The target was a bacterial microcompartment protein, or possibly one domain of it, with this sequence: MPNQQALGMIETKGLVALIEGTDSMLKAANVSFAGWVSVGSGLVTAFVQGDVGAVKAATDAGAASARKVGELASVLVISRPHDELPNFSGAPHAPSKTARTGHQAIGLIETKGLVGLIDASDAMCKTASVELMKIIEIGGGFVTAVVRGDVGSVRAAVDAGALASRDVGELISVHVIPRPHDGVFDGILS

The starting binder was a 63-residue minibinder with this sequence: GAEEFRRKVIKYFERFISELKKSDSEEDKKLAKLLEYWLNIVKTASEEEMEALYLENKKTGLN

The predicted pose of the binder on its target:
């Protein structure tokens, strides 16, 4: 069965690890991002679809990358017989929007507690020319700030934010993705 | 074993779908429908199919 379809997922505790893992999944193989869900307590899961070989390769890469950045909780791949081809409207996301602002880096900082994140975000924006894109809450006190800009500015910002977060609250994770896949922008960060 | 793995996957997917259905988001509704499709695949998989899935995933995670 050369064209067997599969669903793959990775689950992490903390959103930064999931974002890195998802970026890796989409870069590693020809898979489509199918969505993500938060189930509380900081547990988040991302899903990809494609042929079984691609999904296996993607989830292996995504799990490895997520583990380096934070806590990987679970990995799963499910496949089905080839000759059952239902017509879903839940297909992979539409083609990415045009990346008009260029191929900017993103910086990610996750804390437990909003006060620490506010302080870190302030430090990031004061230290470098970055744009605060989004703040995402996933339950359990986990909050993430996403900044974007050129990679040098983003790295400087994240370093400053991490330092500031040590004074207030609990730092969970920091990370920089120099050139994130469009699927990350259009899916998790949209 | 494989039947315990089947029950675990079903429980996971049911929880995902329940959370997604709390949302009015079209993206969450689409994902819920997708997960319902795969949940049915797992629920109706033969013992042989489930054993294969169990062994494949035993090395990588959900167990």
């Amino acid at each position: 069965m050369p064209n067997q379809q599969a669903l793959g997922m990775i689950e992490t505790k903390g959103l930064v690890a999931l974002i890195e893992g998802t970026d890796s999944m989409l870069k590693a193989a020809n898979v489509s991002f199918a969505g993500w869900v938060s189930v509380g307590s900081g547990l988040v899961t991302a899903f990809v679809q494609g042929d079984v070989g691609a999904v296996k390769a993607a989830t292996d890469a995504g799990a490895a990358s997520a583990r380096k950045v934070g806590e990987l909780a679970s990995v799963l791949v499910i496949s089905r017989p080839h000759d059952e081809l239902p017509n879903f409207s839940g297909a992979p996301h539409a083609p990415s929007k045009t990346a008009r602002t260029g191929h900017q880096a993103i910086g990610l900082i996750e804390t437990k507690g909003l006060v620490g994140l506010i302080d870190a975000s302030d430090a990031m924006c004061k230290t470098a020319s970055v744009e605060l894109m989004k703040i995402i809450e996933i339950g359990g006190g986990f909050v993430t700030a996403v900044v974007r800009g050129d990679v040098g500015s983003v790295r400087a910002a994240v370093d400053a934010g991490a330092l500031a977060s040590r004074d207030v609250g609990e730092l969970i994770s920091v990370h920089v993705i120099p050139r994130p896949h469009d699927g990350v922008f259009d899916g998790i960060l949209s | 074993g494989a039947e315990e793995f089947r029950r675990k996957v079903i429980k996971y997917f049911e929880r995902f779908i329940s959370e997604l259905k709390k949302s009015d988001s079209e993206e969450d509704k689409k994902l819920a429908k997708l997960l319902e499709y795969w949940l049915n695949i797992v629920k109706t998989a033969s013992e042989e199919e489930m054993e294969a899935l169990y062994l494949e995933n035993k090395k990588t995670g959900l167990n």

The site was a largely hydrophobic surface formed by the target's strands. The binder's first helix lay across target L7, M9, V37, V39, F47 and L76. Its second helix reached from target W36 to R80 and the loop around F88, while its third met target K56, L76 and I78. All structures and binding outcomes here were computed from modeled complexes, and none was measured.

Each variant was made from the baseline, meaning the best design up to that point, and compared with it. Replacements always refer to the binder.

The first variant combined R15Y, L20I and L62A. In the starting binder, R15 formed a salt bridge with target E11 and leaned on target V39, L20 touched target V37, and L62, in the terminal loop, rested against target L76. Binding to the target was examined, and the prediction was a large loss relative to the baseline. The variant could not be placed reliably, so its new contacts were unknown. Removing the charge or altering either leucine could have been responsible, and the starting design was kept.

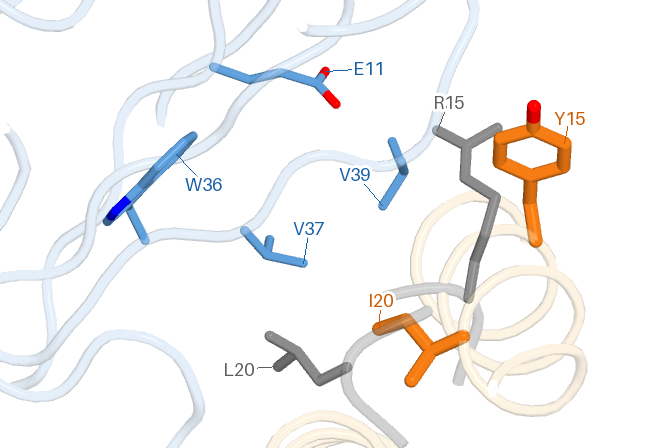
R15Y and L20I are shown near target E11, W36, V37 and V39, with old side chains in gray, new ones in orange and target residues in blue. Here and below, any dashes link polar atoms that lie close in one sampled model; the text follows the consensus of the predictions, so the two can differ.

E19V replaced a glutamate on the first helix that lay against target V39. The predicted outcome for engagement of the target was a large loss, with no dependable bound arrangement. Valine might seem a natural partner for another valine, but it branches at the beta carbon and suits a helix less well than glutamate. Its shorter reach or lack of charge may also have mattered.

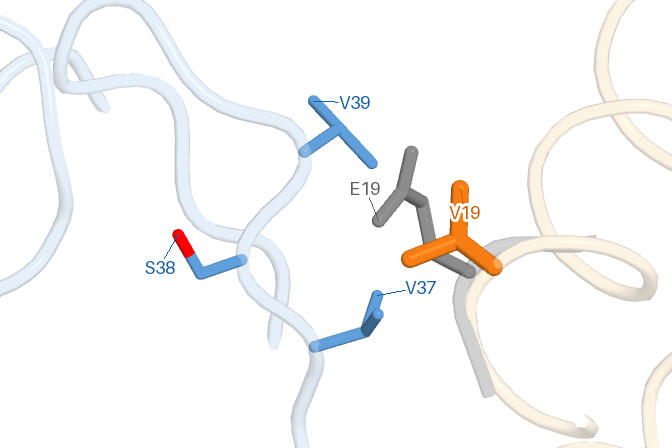
E19V is overlaid on the baseline pose beside target V37, S38 and V39.

L31A, L35V and E56R came together. On the binder's second helix, L31 sat against target A34, G35, W36 and F47, and L35 also touched target F47. On the third, E56 paired with target K56. What this variant did to modeled binding was reduce it sharply, leaving its contacts unresolved. Smaller side chains probably left target F47 poorly covered, and arginine would have brought like charges together, though these effects could not be separated.

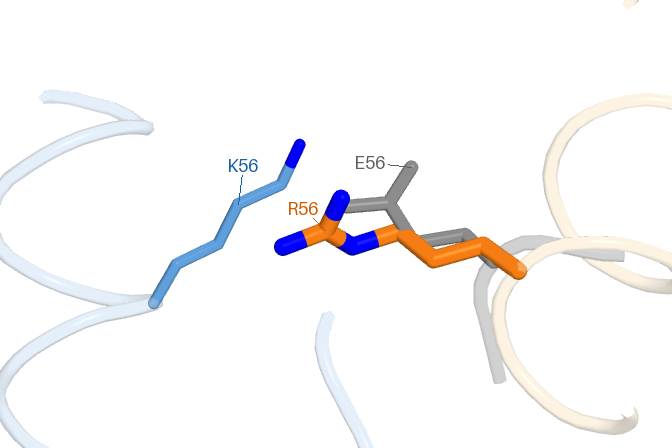
E56R is overlaid on the baseline pose beside target K56.

K30R changed a lysine on the second helix that had no consistent contact with the target. When binding was computed, the result was a gain over the baseline. The arginine only grazed target G90, too little to explain the result fully. Its broad guanidinium group may have reached that target loop more readily while preserving the positive charge. K30R was carried forward into the new baseline.

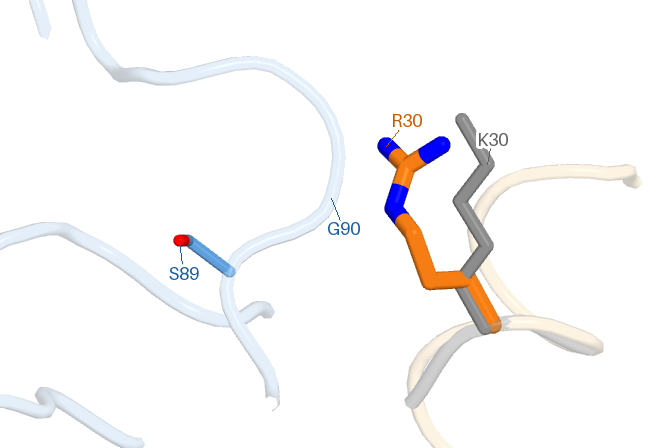
K30R is shown with target S89 and G90.

F16R replaced a phenylalanine on the first helix that nestled among target M9, V37, V39, T45 and F47. For predicted engagement, the outcome was a severe loss, and no trustworthy complex emerged. This patch was mostly nonpolar, so arginine would probably have buried a charge without a partner while giving up the packing of the ring.

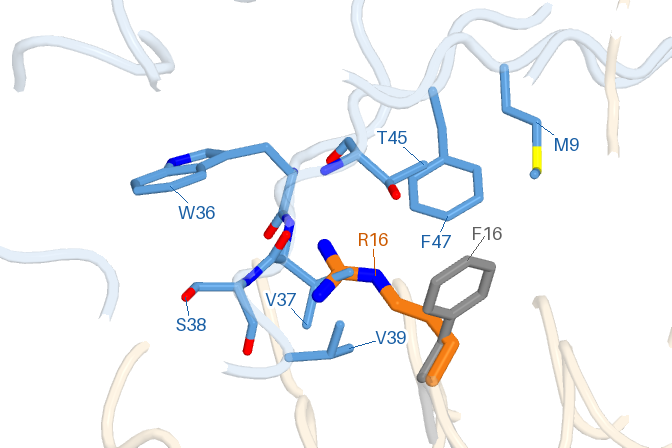
F16R is superimposed on the baseline pose among target M9, V37, V39, T45 and F47.

Another variant joined R15L, I41T and N57S. In the baseline, binder R15 touched target V39 and binder I41 touched target R80. Binder N57 lay against target L76 and hydrogen-bonded to the backbone of target V77. The effect on expected binding was to reduce it greatly, and the new side chains could not be located with confidence. Serine may have been too short to keep the backbone bond, but either of the other replacements could also have contributed.

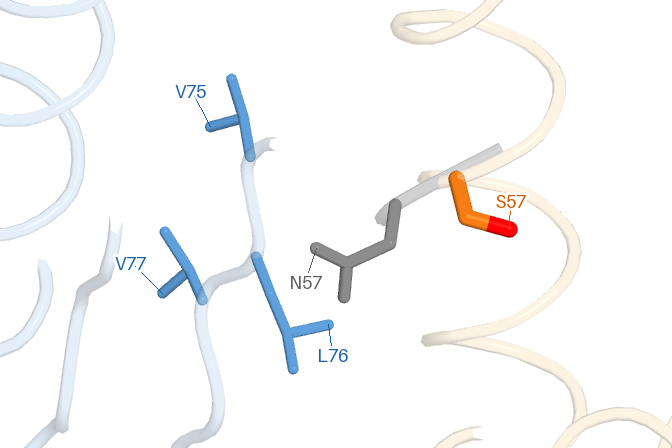
N57S is overlaid on the baseline pose near target V75, L76 and V77.

E19I returned to the binder glutamate beside target V39. Modeling its binding gave a large loss relative to the baseline, with no settled placement. Isoleucine offered more hydrophobic surface than valine yet met the same fate. Both results were consistent with a need for glutamate's polarity, or with poor tolerance of beta branching at this point in the helix.

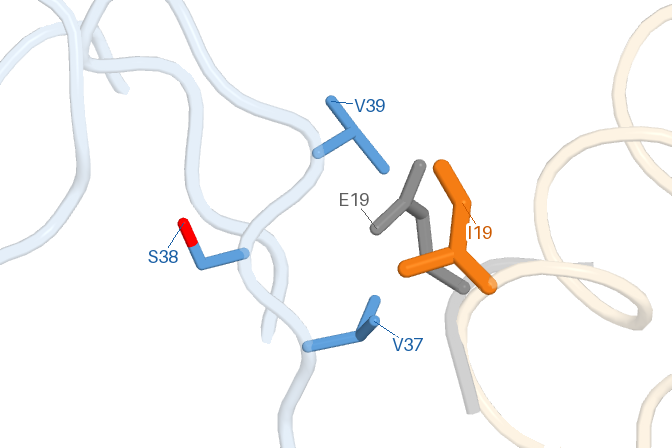
E19I is superimposed on the baseline pose beside target V37, S38 and V39.

F13I altered a ring on the first helix that contacted target L7, L76 and I78. The computed outcome for engagement was a steep loss, and the variant's position on the target was uncertain. Hydrophobic character alone was apparently insufficient. The shorter, branched isoleucine probably could not fill the space that a flat ring occupied among these aliphatic side chains.

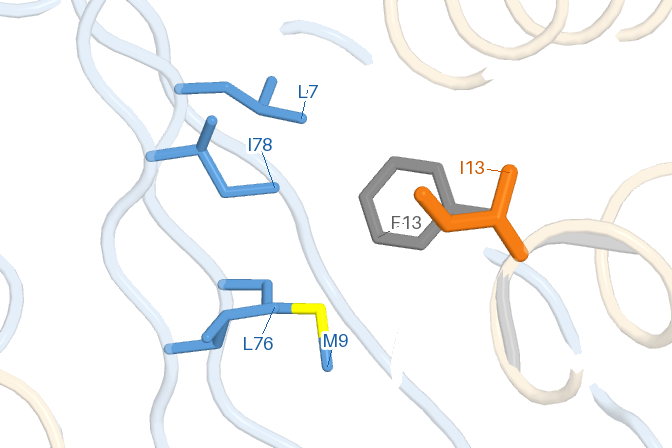
F13I is overlaid on the baseline pose among target L7, M9, L76 and I78.

F16R, E19V and L62F were tried as a set. Binder F16 occupied the patch around target V37 and F47, binder E19 met target V39, and binder L62 now only brushed target S74, V75 and L76. What the set did to predicted binding was weaken it greatly, with no reliable contacts to inspect. F16R and E19V had each been damaging alone, so the result said little about L62F.

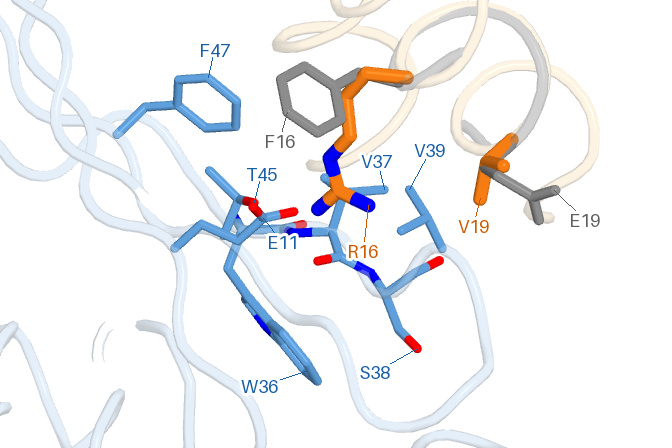
F16R and E19V are overlaid on the baseline pose near target E11, V37, V39, T45 and F47.

F5L replaced a phenylalanine near the start of the first helix that rested on target L76. Binding was assessed, and the prediction fell far below the baseline, without a credible bound arrangement. Leucine preserved the nonpolar character but may have lacked the reach to cover target L76, or the bulk to support the binder's own fold.

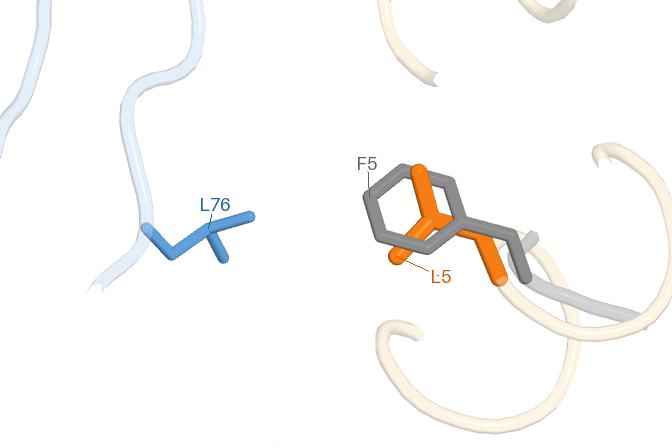
F5L is superimposed on the baseline pose beside target L76.

Y37L changed a tyrosine on the second helix that hydrogen-bonded to target R80 and pressed against target F88. Its outcome for modeled engagement was a large loss, and the complex was poorly defined. Leucine had neither a hydroxyl for hydrogen bonding nor a ring to set against an aromatic neighbor, so it plausibly weakened both interactions at once.

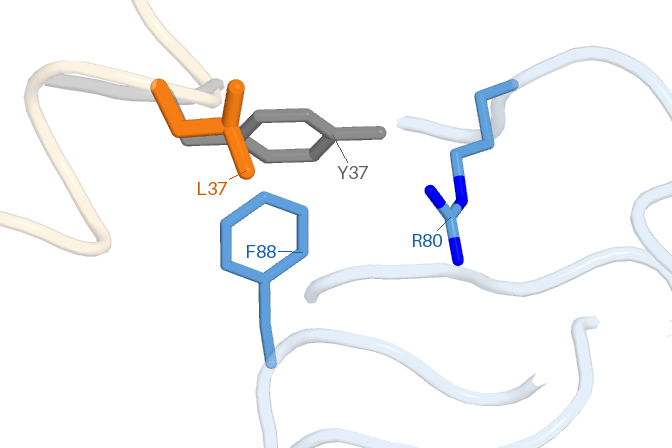
Y37L is overlaid on the baseline pose with target R80 and F88.

Y12F, R15K and F16R all fell on the first helix. Binder Y12 touched target M9 and hydrogen-bonded to target E11 and S74, binder R15 leaned on target V39, and binder F16 filled the adjacent nonpolar patch. Together they reduced computed binding drastically, and no clear placement was found. The known cost of F16R was enough to account for this, which left the two conservative replacements unjudged.

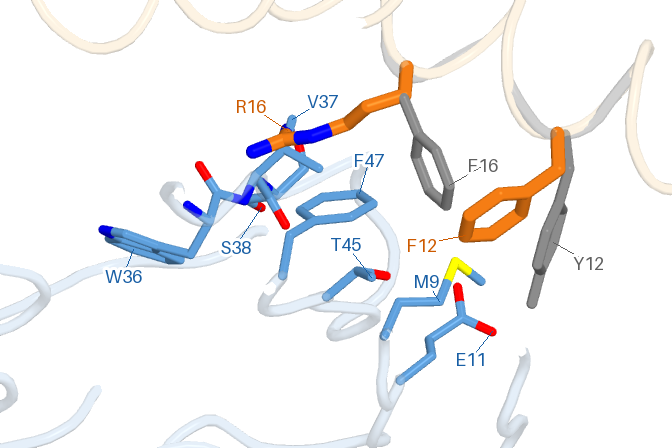
F16R and Y12F are overlaid on the baseline pose near target M9, E11, V37, T45 and F47.

F16Y added a hydroxyl to the binder ring seated among target M9, V37, V39, T45 and F47. When binding was examined, the predicted result was a heavy loss, with the new contacts undetermined. The hydroxyl may have crowded the patch or been buried without a hydrogen-bond partner. Taken with F16R, this suggested that the patch tolerated polar groups poorly, even on an aromatic ring.

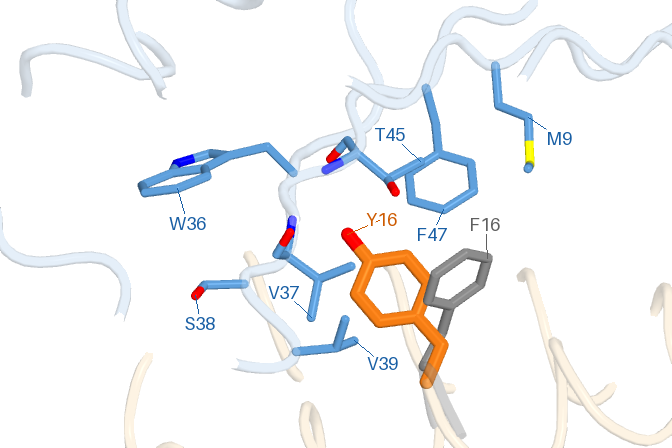
F16Y is superimposed on the baseline pose among target M9, V37, V39, T45 and F47.

The next variant carried F13L, Y37R and I41F. Binder F13 had contacted target L7, L76 and I78, binder Y37 had engaged target R80 and F88, and binder I41 had also touched target R80. The expected outcome for engagement was a large loss, and the model offered no firm view of the interface. Other replacements of the rings at binder positions 13 and 37 had already been costly, and arginine might have repelled target R80. The part played by I41F could not be isolated.

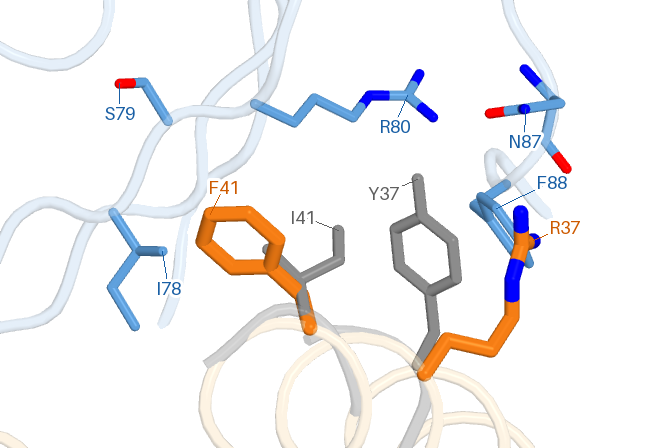
Y37R and I41F are overlaid on the baseline pose near target I78, S79, R80, N87 and F88.

L20F, R30G and L34G were introduced together. Binder L20 lay on target V37, binder R30 skimmed target G90, and binder L34 met target Q49 and F88. What they did to predicted binding was lower it sharply, leaving no convincing complex. Two glycines could have loosened the second helix as well as removing side-chain contacts, and the larger ring at binder position 20 might have fitted poorly.

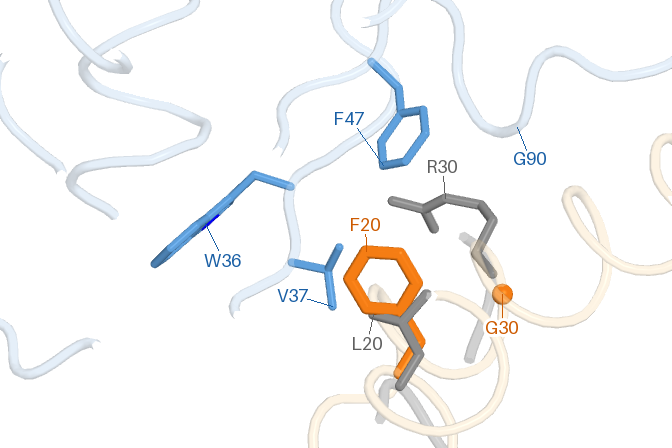
L20F and R30G are superimposed on the baseline pose near target W36, V37, F47 and G90.

R30Y, L31F and Y37F all lay along the second helix. Binder R30 had lightly touched target G90, binder L31 had fitted against target G35, W36 and F47, and binder Y37 had bonded to target R80 beside target F88. Binding was modeled, and the result was far poorer than the baseline, with no secure placement. Crowding at binder position 31, loss of the tyrosine hydroxyl and removal of the helpful arginine were all possible causes.

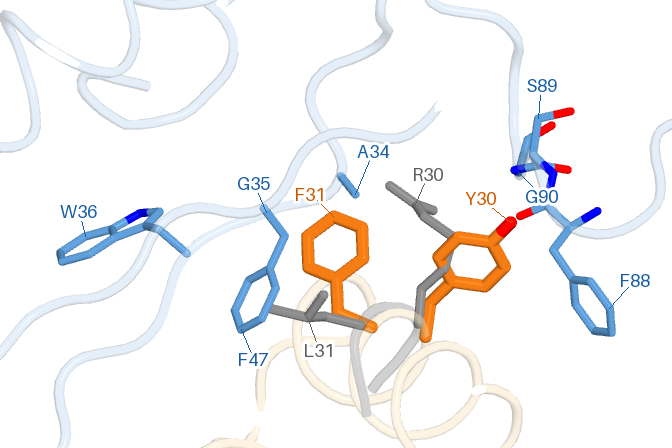
L31F and R30Y are overlaid on the baseline pose near target G35, W36, F47, F88, S89 and G90.

E56F replaced the glutamate on the third helix that formed a salt bridge with target K56. The outcome for computed engagement was a large loss, and the ring's contacts could not be established. Phenylalanine offered the lysine no opposite charge, which suggested that the ion pair mattered. The earlier variant containing E56R fitted that reading, although it had carried other replacements too.

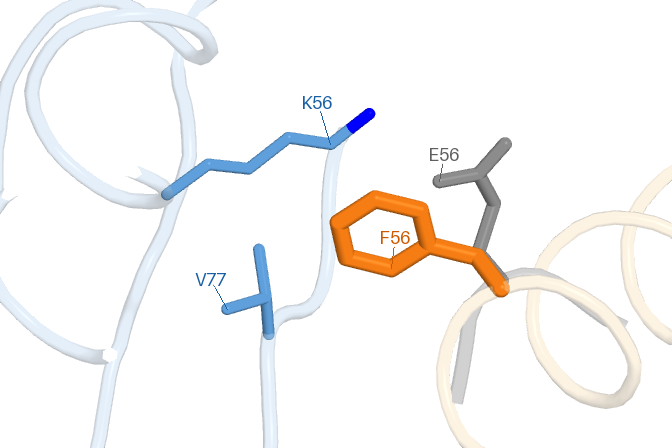
E56F is superimposed on the baseline pose beside target K56 and V77.

Y12F, I41F and L62F changed separate parts of the binder. Y12 had touched target M9 and hydrogen-bonded to target E11 and S74, I41 had rested on target R80, and L62 had brushed target S74, V75 and L76. What this variant did to predicted binding was improve it greatly, and it became the baseline.

Binder F12 gave up the hydrogen bonds and lay against target M9, E11 and L76. Binder F41 reached target I78 as well as R80, and binder F62 settled on target L76. Elsewhere, target M9 traded its contact with binder F16 for one with binder F13, binder K33 met target F88, and binder Y37 touched target P86. Fuller coverage of the hydrophobic strand bearing target L76 and I78 probably helped, but no single replacement could be credited. Each had appeared earlier in a losing variant, showing how harmful companions can obscure a usable replacement.

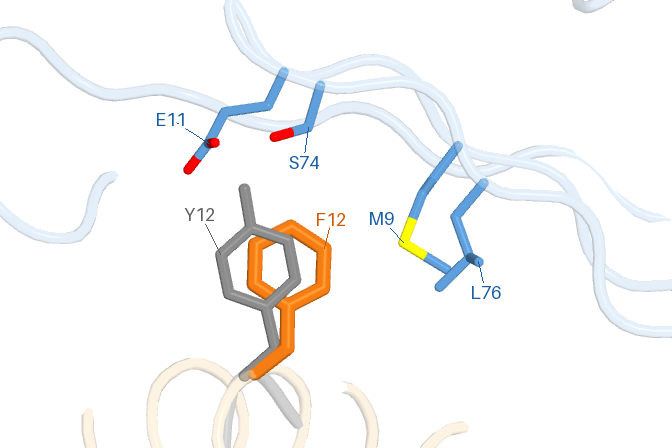
Y12F is shown with target M9, E11, S74 and L76.

The best design overall carried Y12F, K30R, I41F and L62F and was predicted to bind far better than the start. Its sequence was: GAEEFRRKVIKFFERFISELKKSDSEEDKRLAKLLEYWLNFVKTASEEEMEALYLENKKTGFN

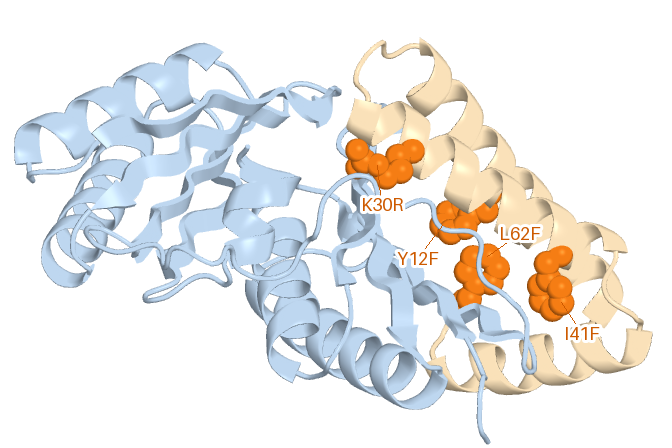
The whole final complex is shown with the target in pale blue, the binder in pale orange and side chains that differ from the start as orange spheres.

The predictions favored a binder that covered the target's hydrophobic strands with aromatic side chains. Single replacements gave the clearest support to binder F5 against target L76, binder F13 against target L7 and I78, and binder F16 in the patch around target V37 and F47. Phenylalanines at binder positions 12, 41 and 62 were favored as a group. Binder W38 spread across the target from Q5 to R80 but was never varied, and the leucines at binder positions 20, 31, 34 and 35 were changed only in combinations, so their individual requirements remained less certain.

Around that core, the models preferred particular polar residues on the binder: tyrosine at 37 beside target R80 and F88, glutamate at 56 opposite target K56, glutamate at 19 beside target V39, and arginine over lysine at 30 near target S89 and G90. The best design also kept binder R15 paired with target E11 and binder N57 bonded to the backbone of target V77. The predictions argued against exchanging the rings at binder positions 5, 13 and 37 for aliphatic side chains, adding charge or a hydroxyl at 16, placing a beta-branched hydrophobic residue at 19, or giving up the negative charge at 56.